# Mutating a minibinder against a plasmid stabilization system protein

The target is a plasmid stabilization system protein from Bacteroidota.

Target sequence: MKYNLDFIDEVNEDVANAYKFYESKRTGLGEEFLKHLETYFDRIQSEPFHFPEKRKPYREAFIKRFPYIIVYEIVEKSIIIYAIFNTWQDPDKNLAKNI

Starting binder sequence: QNFEYLDALSSEFIKLFQEMWDRFDEFMEEGPSEEEFEEFLEEIEEILKENGASEHQIEAELEFLRQEFLYKKSKRQ

This is the structural model for those sequences.
Amino acid sequence: MKYNLDFIDEVNEDVANAYKFYESKRTGLGEEFLKHLETYFDRIQSEPFHFPEKRKPYREAFIKRFPYIIVYEIVEKSIIIYAIFNTWQDPDKNLAKNI
Amino acid sequence: QNFEYLDALSSEFIKLFQEMWDRFDEFMEEGPSEEEFEEFLEEIEEILKENGASEHQIEAELEFLRQEFLYKKSKRQ
């Protein structure tokens, strides 16, 4: 069974901000971040129940090599990506809490 | 409890994160036991402490390493 992967609009801004941050630290590092992020979107789409439900009904998939997580939910035949955020940030600024 | 995230995003800390995961990948190719993996986590914990990670940051990172260890074991068949 193949799940549809849907993104809320805020995720594009989350990704762009992370990309800019890593590029500011080293040229090419933002591209490495994007490659790992895409890999984890693929893992979520192929194995949506693998990653834990840290705060029901939301699941959290970490991005290897970068201190970021992907917050998502499985709703019928769809996977809804709600946020990516830095796990070392202030949790009061966690976008997942606004959903 | 407040998180301290400014220094955690430094270029040096980003390098530490990437090196830690490189070591994890090399270690996992050896086919470690659960006991050997727990010893590896203890080593990583010390490295993170020496580089200024908070206990909360360390706990989160060790949890992510455990999740990846279990994922790779689930792919063994």
């Amino acid at each position: 069974m193949k799940y549809n992967l849907d993104f809320i609009d805020e995720v594009n801004e989350d990704v762009a901000n992370a990309y800019k941050f890593y590029e500011s630290k080293r040229t090419g590092l933002g591209e490495e971040f994007l490659k790992h992020l895409e890999t984890y979107f693929d893992r979520i789409q192929s194995e949506p129940f693998h990653f834990p439900e840290k705060r029901k009904p939301y699941r959290e998939a970490f991005i290897k090599r970068f201190p970021y997580i992907i917050v998502y939910e499985i709703v019928e035949k769809s996977i809804i990506i709600y946020a990516i955020f830095n796990t070392w940030q202030d949790p009061d600024k966690n976008l997942a809490k606004n959903i | 409890q407040n998180f301290e995230y400014l220094d955690a995003l430094s270029s040096e800390f980003i390098k530490l994160f990437q090196e830690m995961w490189d070591r994890f990948d090399e270690f996992m190719e050896e086919g470690p036991s659960e006991e050997e993996f727990e010893e590896f986590l203890e080593e990583i914990e010390e490295i993170l402490k020496e580089n200024g990670a908070s206990e909360h940051q360390i706990e989160a990172e060790l949890e992510f390493l455990r999740q990846e260890f279990l994922y790779k074991k689930s792919k063994r068949q």

All structures and effects on binding described here are computed, and none has been checked by experiment.

## Round 1: Phe17Trp and Glu68Lys

Phe17, in the binder's first helix, rests against target Arg65, Phe66 and Pro67. Glu68, in its third helix, forms a salt bridge with target Arg43 and touches Phe62. With Phe17Trp and Glu68Lys together, predicted affinity decreases, so the starting design remains the parent, the best design so far.

The variant cannot be placed reliably on the target. Lysine may repel Arg43, or tryptophan may be too bulky, but the pair does not separate these effects.

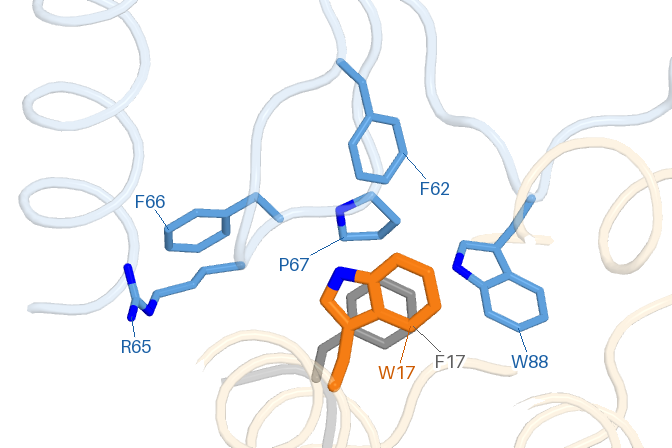
Phe17Trp, with the old side chain in gray, the new one in orange, and target Phe62, Arg65, Phe66, Pro67 and Trp88 in blue. Throughout, dashed lines are the polar contacts of just the one model drawn; the description keeps to bonds found in a majority of the models.

## Round 2: Glu4Tyr

Glu4Tyr replaces a residue in the binder's N-terminal loop that has no consistent contact with the target. Predicted affinity is essentially unchanged, and the parent is kept.

The tyrosine only grazes target Gln89 and Asp90, probably burying too little surface to matter.

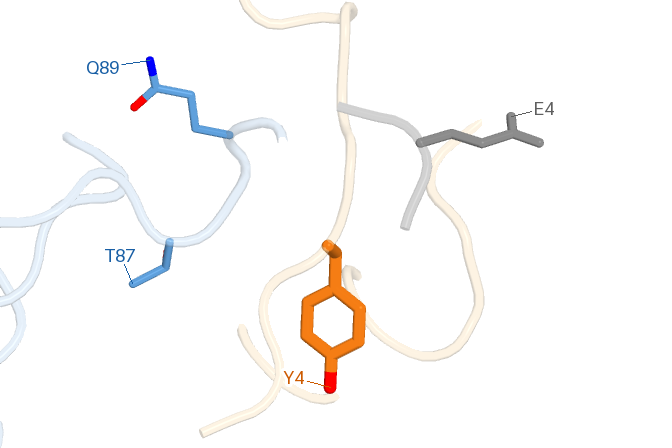
Glu4Tyr near target Thr87 and Gln89, with the parent superimposed on the variant's pose.

## Round 3: Glu63Arg and Glu68Ala

Glu63Arg and Glu68Ala alter two acids in the binder's third helix, which pair with target Lys54 and Arg43, respectively. The combination is computed to be unfavorable and is dropped.

No dependable binding geometry emerges. A likely cause is the loss of charge complementarity with these basic target residues, although neither mutation can be blamed individually.

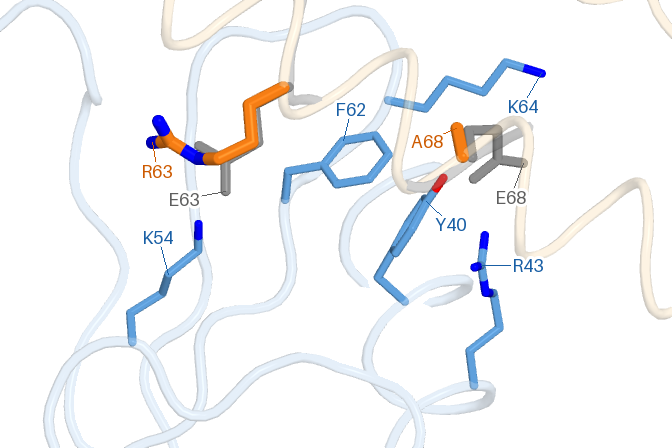
Glu63Arg and Glu68Ala overlaid on the parent's pose, near target Tyr40, Arg43, Lys54, Phe62 and Lys64.

## Round 4: Tyr71Lys

Farther along the third helix, binder Tyr71 lies against target Arg43 and His50. Tyr71Lys is predicted to weaken binding, so tyrosine stays.

The modeled complex is too uncertain to assign contacts. Lysine presumably gives up the ring's broad packing surface while bringing a positive charge close to Arg43.

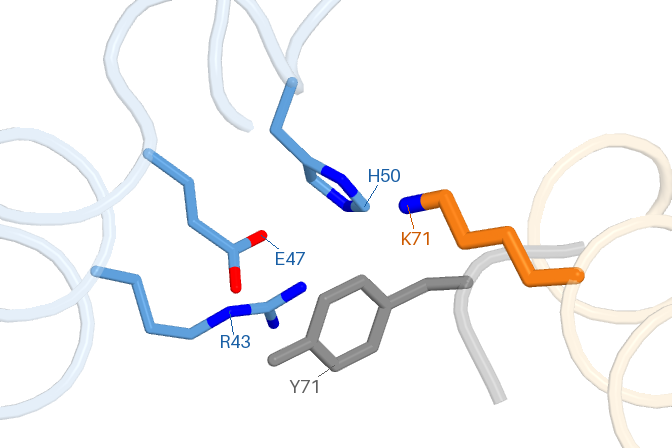
Tyr71Lys beside target Arg43, Glu47 and His50.

## Round 5: Ala53Val

Ala53Val enlarges a binder loop residue that touches target Trp88. The variant scores about level with the parent and is not adopted.

Valine meets the same tryptophan and finds no other partner, which may explain why its extra methyl groups add little.

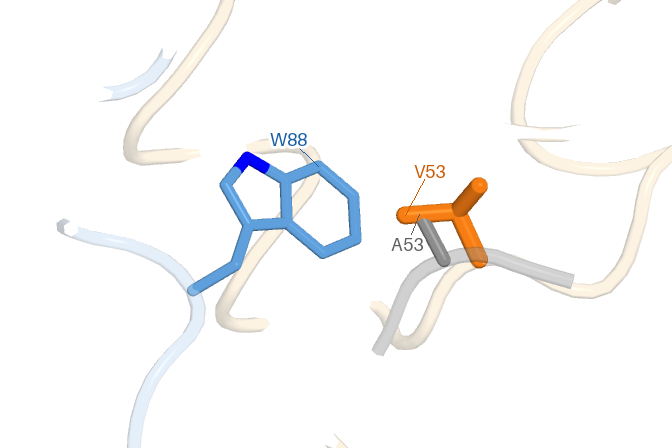
Ala53Val next to target Trp88.

## Round 6: Gln57Ile and Phe64Tyr

In the binder's third helix, Gln57 contacts target Trp88, while Phe64 contacts target Phe62, Ile69 and Thr87. Gln57Ile with Phe64Tyr leaves predicted affinity about the same, and the parent stands.

Isoleucine still meets Trp88, although binder Ala53 no longer does. Tyrosine keeps Phe62 and Thr87 but loses Ile69. Both replacements may be tolerated because most packing survives, or their effects may cancel.

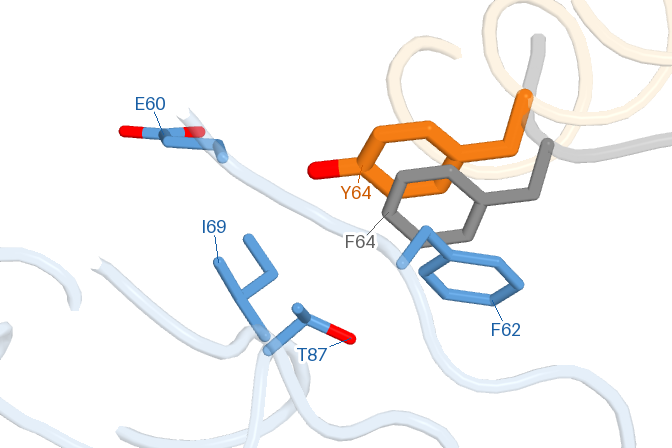
Phe64Tyr among target Glu60, Phe62, Ile69 and Thr87.

## Round 7: Glu68Thr

Glu68Thr changes only the binder glutamate that pairs with target Arg43 and touches Phe62. Predicted affinity decreases, and glutamate is retained.

The variant has no well-defined placement. Threonine is short, neutral and less suited to a helix, so it probably cannot replace the salt bridge. Losing this glutamate may also have contributed in rounds 1 and 3.

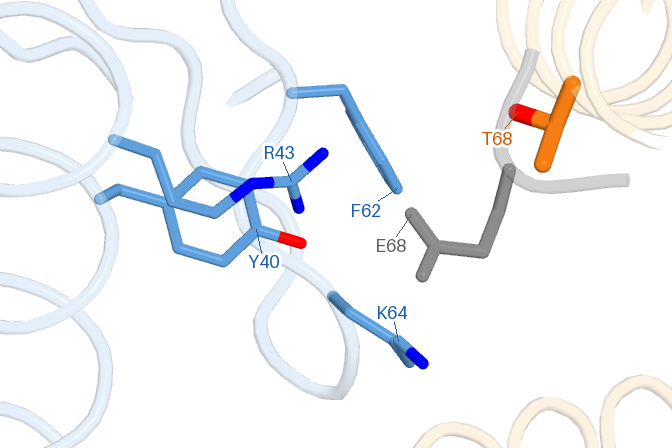
Glu68Thr with target Tyr40, Arg43, Phe62 and Lys64.

## Round 8: Tyr71Trp

Tyr71Trp exchanges the binder ring that lies against target Arg43 and His50 for a larger one. The mutation is predicted to strengthen binding, and this variant becomes the parent.

Tryptophan preserves both contacts and also reaches target Glu47. Its broad indole ring probably covers more of this patch, since even charged side chains offer methylene groups and flat faces for packing.

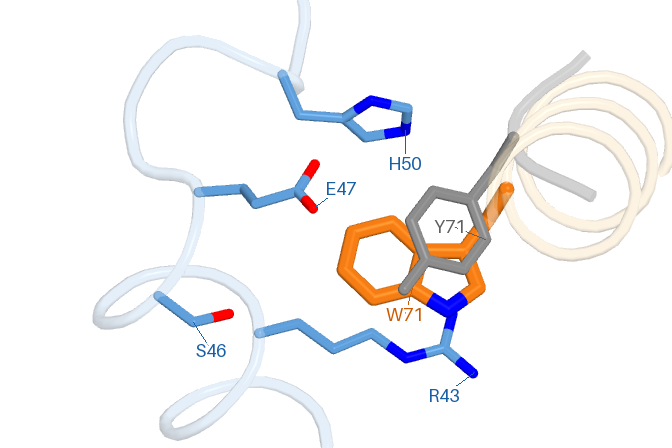
Tyr71Trp beside target Arg43, Ser46, Glu47 and His50.

## Round 9: Phe13Ala and Trp21Ser

Phe13Ala and Trp21Ser shrink two residues in the binder's first helix. The phenylalanine touches target Trp88, and the tryptophan touches target Phe62, Lys64 and Arg65. Predicted affinity increases, and both mutations are carried forward.

The binder shifts on the target. Its Ala13 still meets Trp88, now joined by binder Ala8, while its Ser21 and Gln18 both touch and hydrogen-bond to Arg65. In exchange, binder Asp25 loses its salt bridge to Arg65, and binder Ala53 and Phe64 leave target Trp88 and Ile69, respectively. Removing bulk may let the helix settle more favorably, but the credit belongs to the pair.

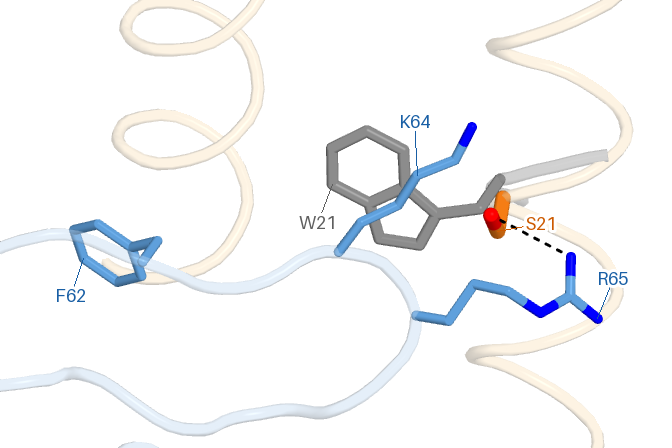
Trp21Ser near target Phe62, Lys64 and Arg65.

## Round 10: Phe17Ile and Gly31Glu

Binder Phe17 now contacts target Arg65, Phe66, Pro67 and Trp88, whereas Gly31 sits in a binder loop without a lasting target contact. The variant carrying Phe17Ile and Gly31Glu scores above the parent and replaces it.

Isoleucine keeps the same partners, Glu31 remains unengaged, and binder Gln18 and Ser21 lose their hydrogen bonds to Arg65. These contacts do not explain the gain. A better fit by the compact isoleucine is possible, as is an indirect effect of the added charge.

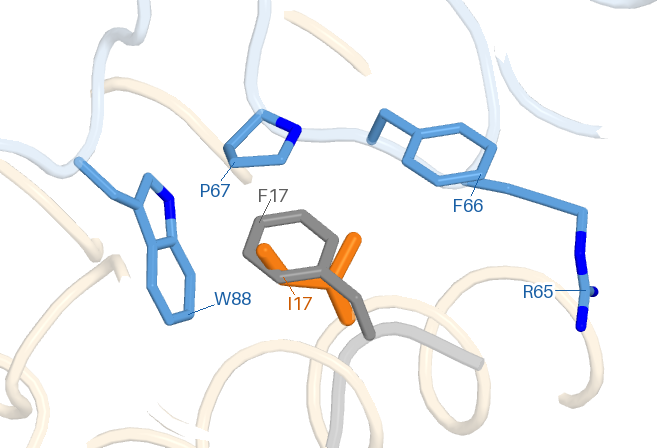
Phe17Ile against target Arg65, Phe66, Pro67 and Trp88.

## Round 11: Gln67Phe and Trp71Lys

Gln67Phe and Trp71Lys both fall in the binder's third helix. The glutamine touches target Phe51, Ala61 and Phe62 and hydrogen-bonds to the Phe62 backbone. The tryptophan covers target Arg43, Glu47, His50 and Phe51. Predicted affinity decreases sharply, and the parent is kept.

No trustworthy complex is obtained. Phenylalanine cannot supply the side-chain hydrogen bond, but lysine at position 71 is already unfavorable alone in round 4, so the cost of Gln67Phe is unknown.

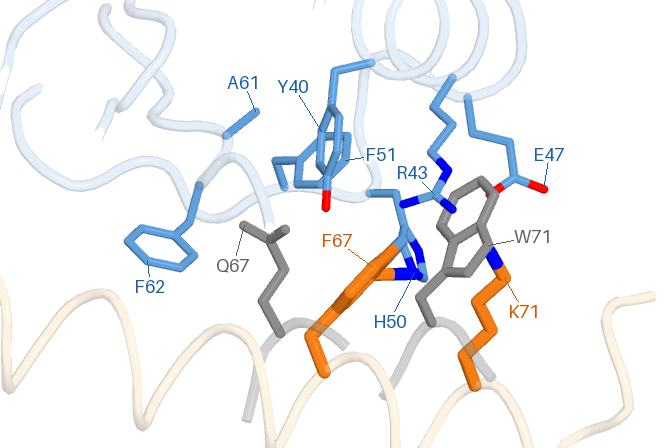
Gln67Phe and Trp71Lys with target residues including Arg43, His50, Phe51 and Phe62.

## Round 12: Phe64Met

In the current parent, binder Phe64 sits against target Phe62, Ile63 and Lys64. Phe64Met is computed to be roughly neutral and is not retained.

Methionine keeps Phe62 and Lys64. Elsewhere, binder Leu9 gains target Tyr22 and Pro67, and binder Ser21 hydrogen-bonds to Lys64. Meanwhile, binder Ala8 and Leu16 lose target Trp88, and binder Ile14 loses target Leu29. These changes may balance, and a ring appears dispensable at position 64.

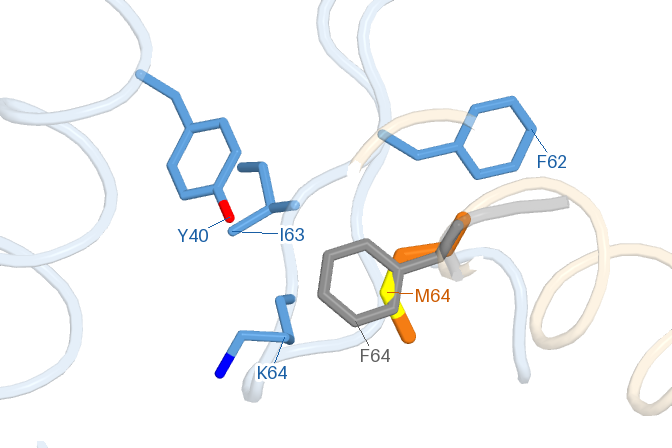
Phe64Met near target Tyr40, Phe62, Ile63 and Lys64.

## Round 13: Ile14Val and Phe64His

Ile14Val shortens a residue in the binder's first helix that contacts target Tyr22, Lys25 and Leu29. Phe64His replaces the ring beside target Phe62, Ile63 and Lys64. The variant scores below the parent and is set aside.

Valine reaches only Tyr22. Histidine touches Phe62 and Lys64 and hydrogen-bonds to the Ile63 backbone. Reduced packing at position 14, the cost of burying a polar ring at 64, or both could outweigh that bond.

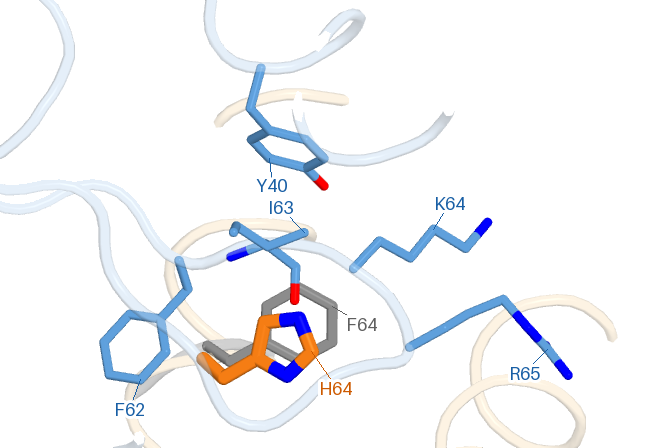
Phe64His among target Tyr40, Phe62, Ile63, Lys64 and Arg65.

## Round 14: Trp71Arg

Trp71Arg replaces the binder indole that spans target Arg43, Glu47, His50 and Phe51. The mutation is computed to be strongly unfavorable, so tryptophan stays.

The variant's position on the target is uncertain. As with lysine, lost aromatic packing and repulsion from Arg43 probably outweigh any attraction to Glu47.

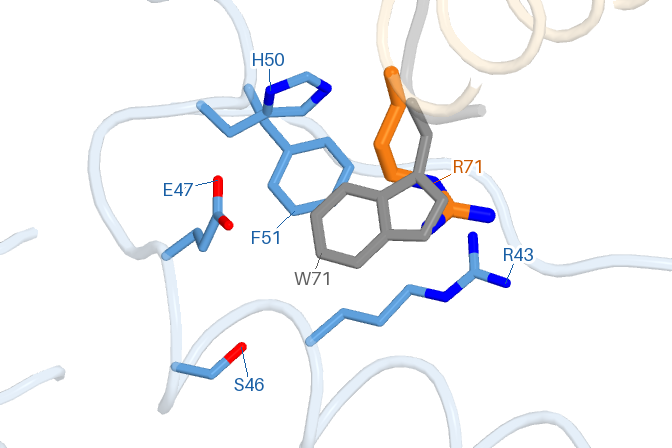
Trp71Arg overlaid on the parent's pose, beside target Arg43, Ser46, Glu47, His50 and Phe51.

## Round 15: Ile14Gly

Ile14Gly removes the binder side chain that meets target Tyr22, Lys25 and Leu29. The variant scores far below the parent and is discarded.

Glycine makes no persistent contact, and the binder's N-terminal contacts rearrange. Its Phe3 replaces its Leu9 against target Phe21, and its Tyr5 meets target Trp88 and Gln89, which lose binder Ala13 and Ala8, respectively. Isoleucine seems to be a hydrophobic anchor, though glycine may also destabilize the helix.

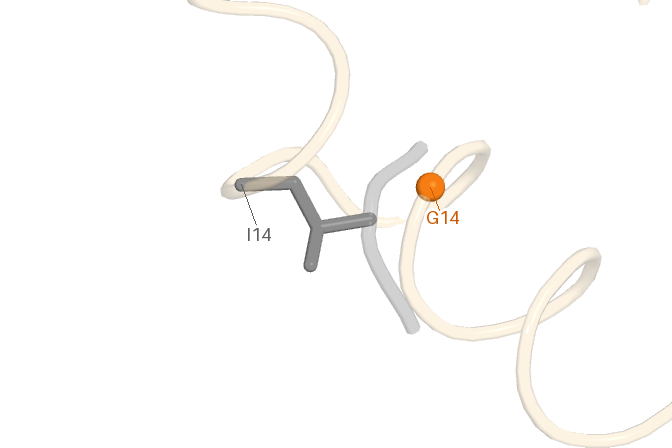
Ile14Gly, with the parent superimposed on the variant's pose and no target residue near enough to show.

## Round 16: Ala13Tyr

Ala13Tyr returns a ring to a position in the binder's first helix where alanine touches target Trp88. It is predicted to weaken binding, and alanine is kept.

Tyrosine still meets Trp88. Binder Ser10 gains target Phe21, and binder Gln18 gains a backbone hydrogen bond with target Arg65. However, binder Ala8 loses target Trp88 and Gln89, and binder Leu9 loses Phe21. A large ring may displace the neighboring loop, an interpretation consistent with round 9.

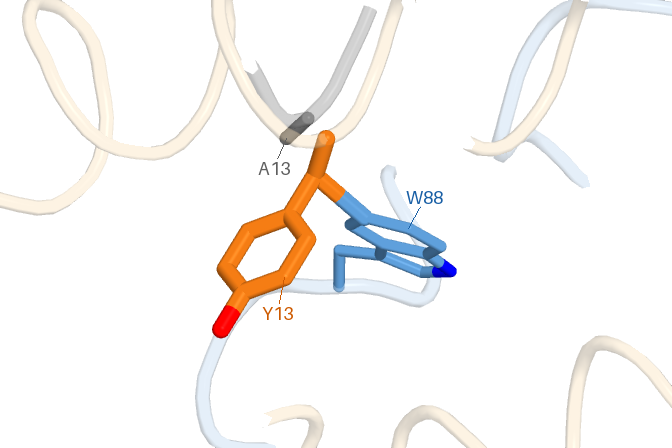
Ala13Tyr next to target Trp88.

## The resulting design

The best design overall comes from round 10. It carries Phe13Ala, Phe17Ile, Trp21Ser, Gly31Glu and Tyr71Trp, scores far above the starting binder, and has a confidently predicted interface.

Final binder sequence: QNFEYLDALSSEAIKLIQEMSDRFDEFMEEEPSEEEFEEFLEEIEEILKENGASEHQIEAELEFLRQEFLWKKSKRQ

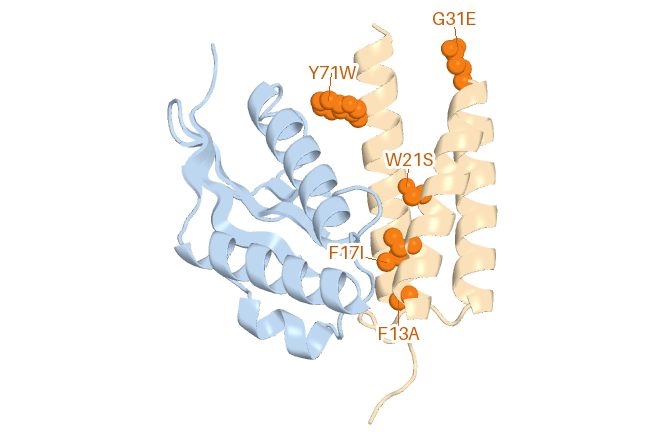
The final complex, with the target in pale blue, the binder in pale orange, and side chains that differ from the start as orange spheres.

## What the target wants from a binder

On the binder's third helix, the predictions favor a broad aromatic at position 71, with tryptophan the best tested, covering target Arg43, Glu47, His50 and Phe51. They also favor glutamate at 68, opposite Arg43. Binder Glu63 pairs with target Lys54, and binder Gln67 hydrogen-bonds to the target backbone, although neither is tested alone. Position 64 accepts either phenylalanine or methionine against target Phe62.

On the first helix, the predictions favor hydrophobic isoleucine at 14, against target Tyr22, Lys25 and Leu29, and a small residue at 13, beside target Trp88. Binder Ile17 and Ser21 appear to suit the surface around target Arg65, but each is supported only as part of a pair.

The changes to avoid, by these predictions, are lysine or arginine at binder position 71, loss of the acid at 68, removal of the side chain at 14, and a bulky tyrosine at 13.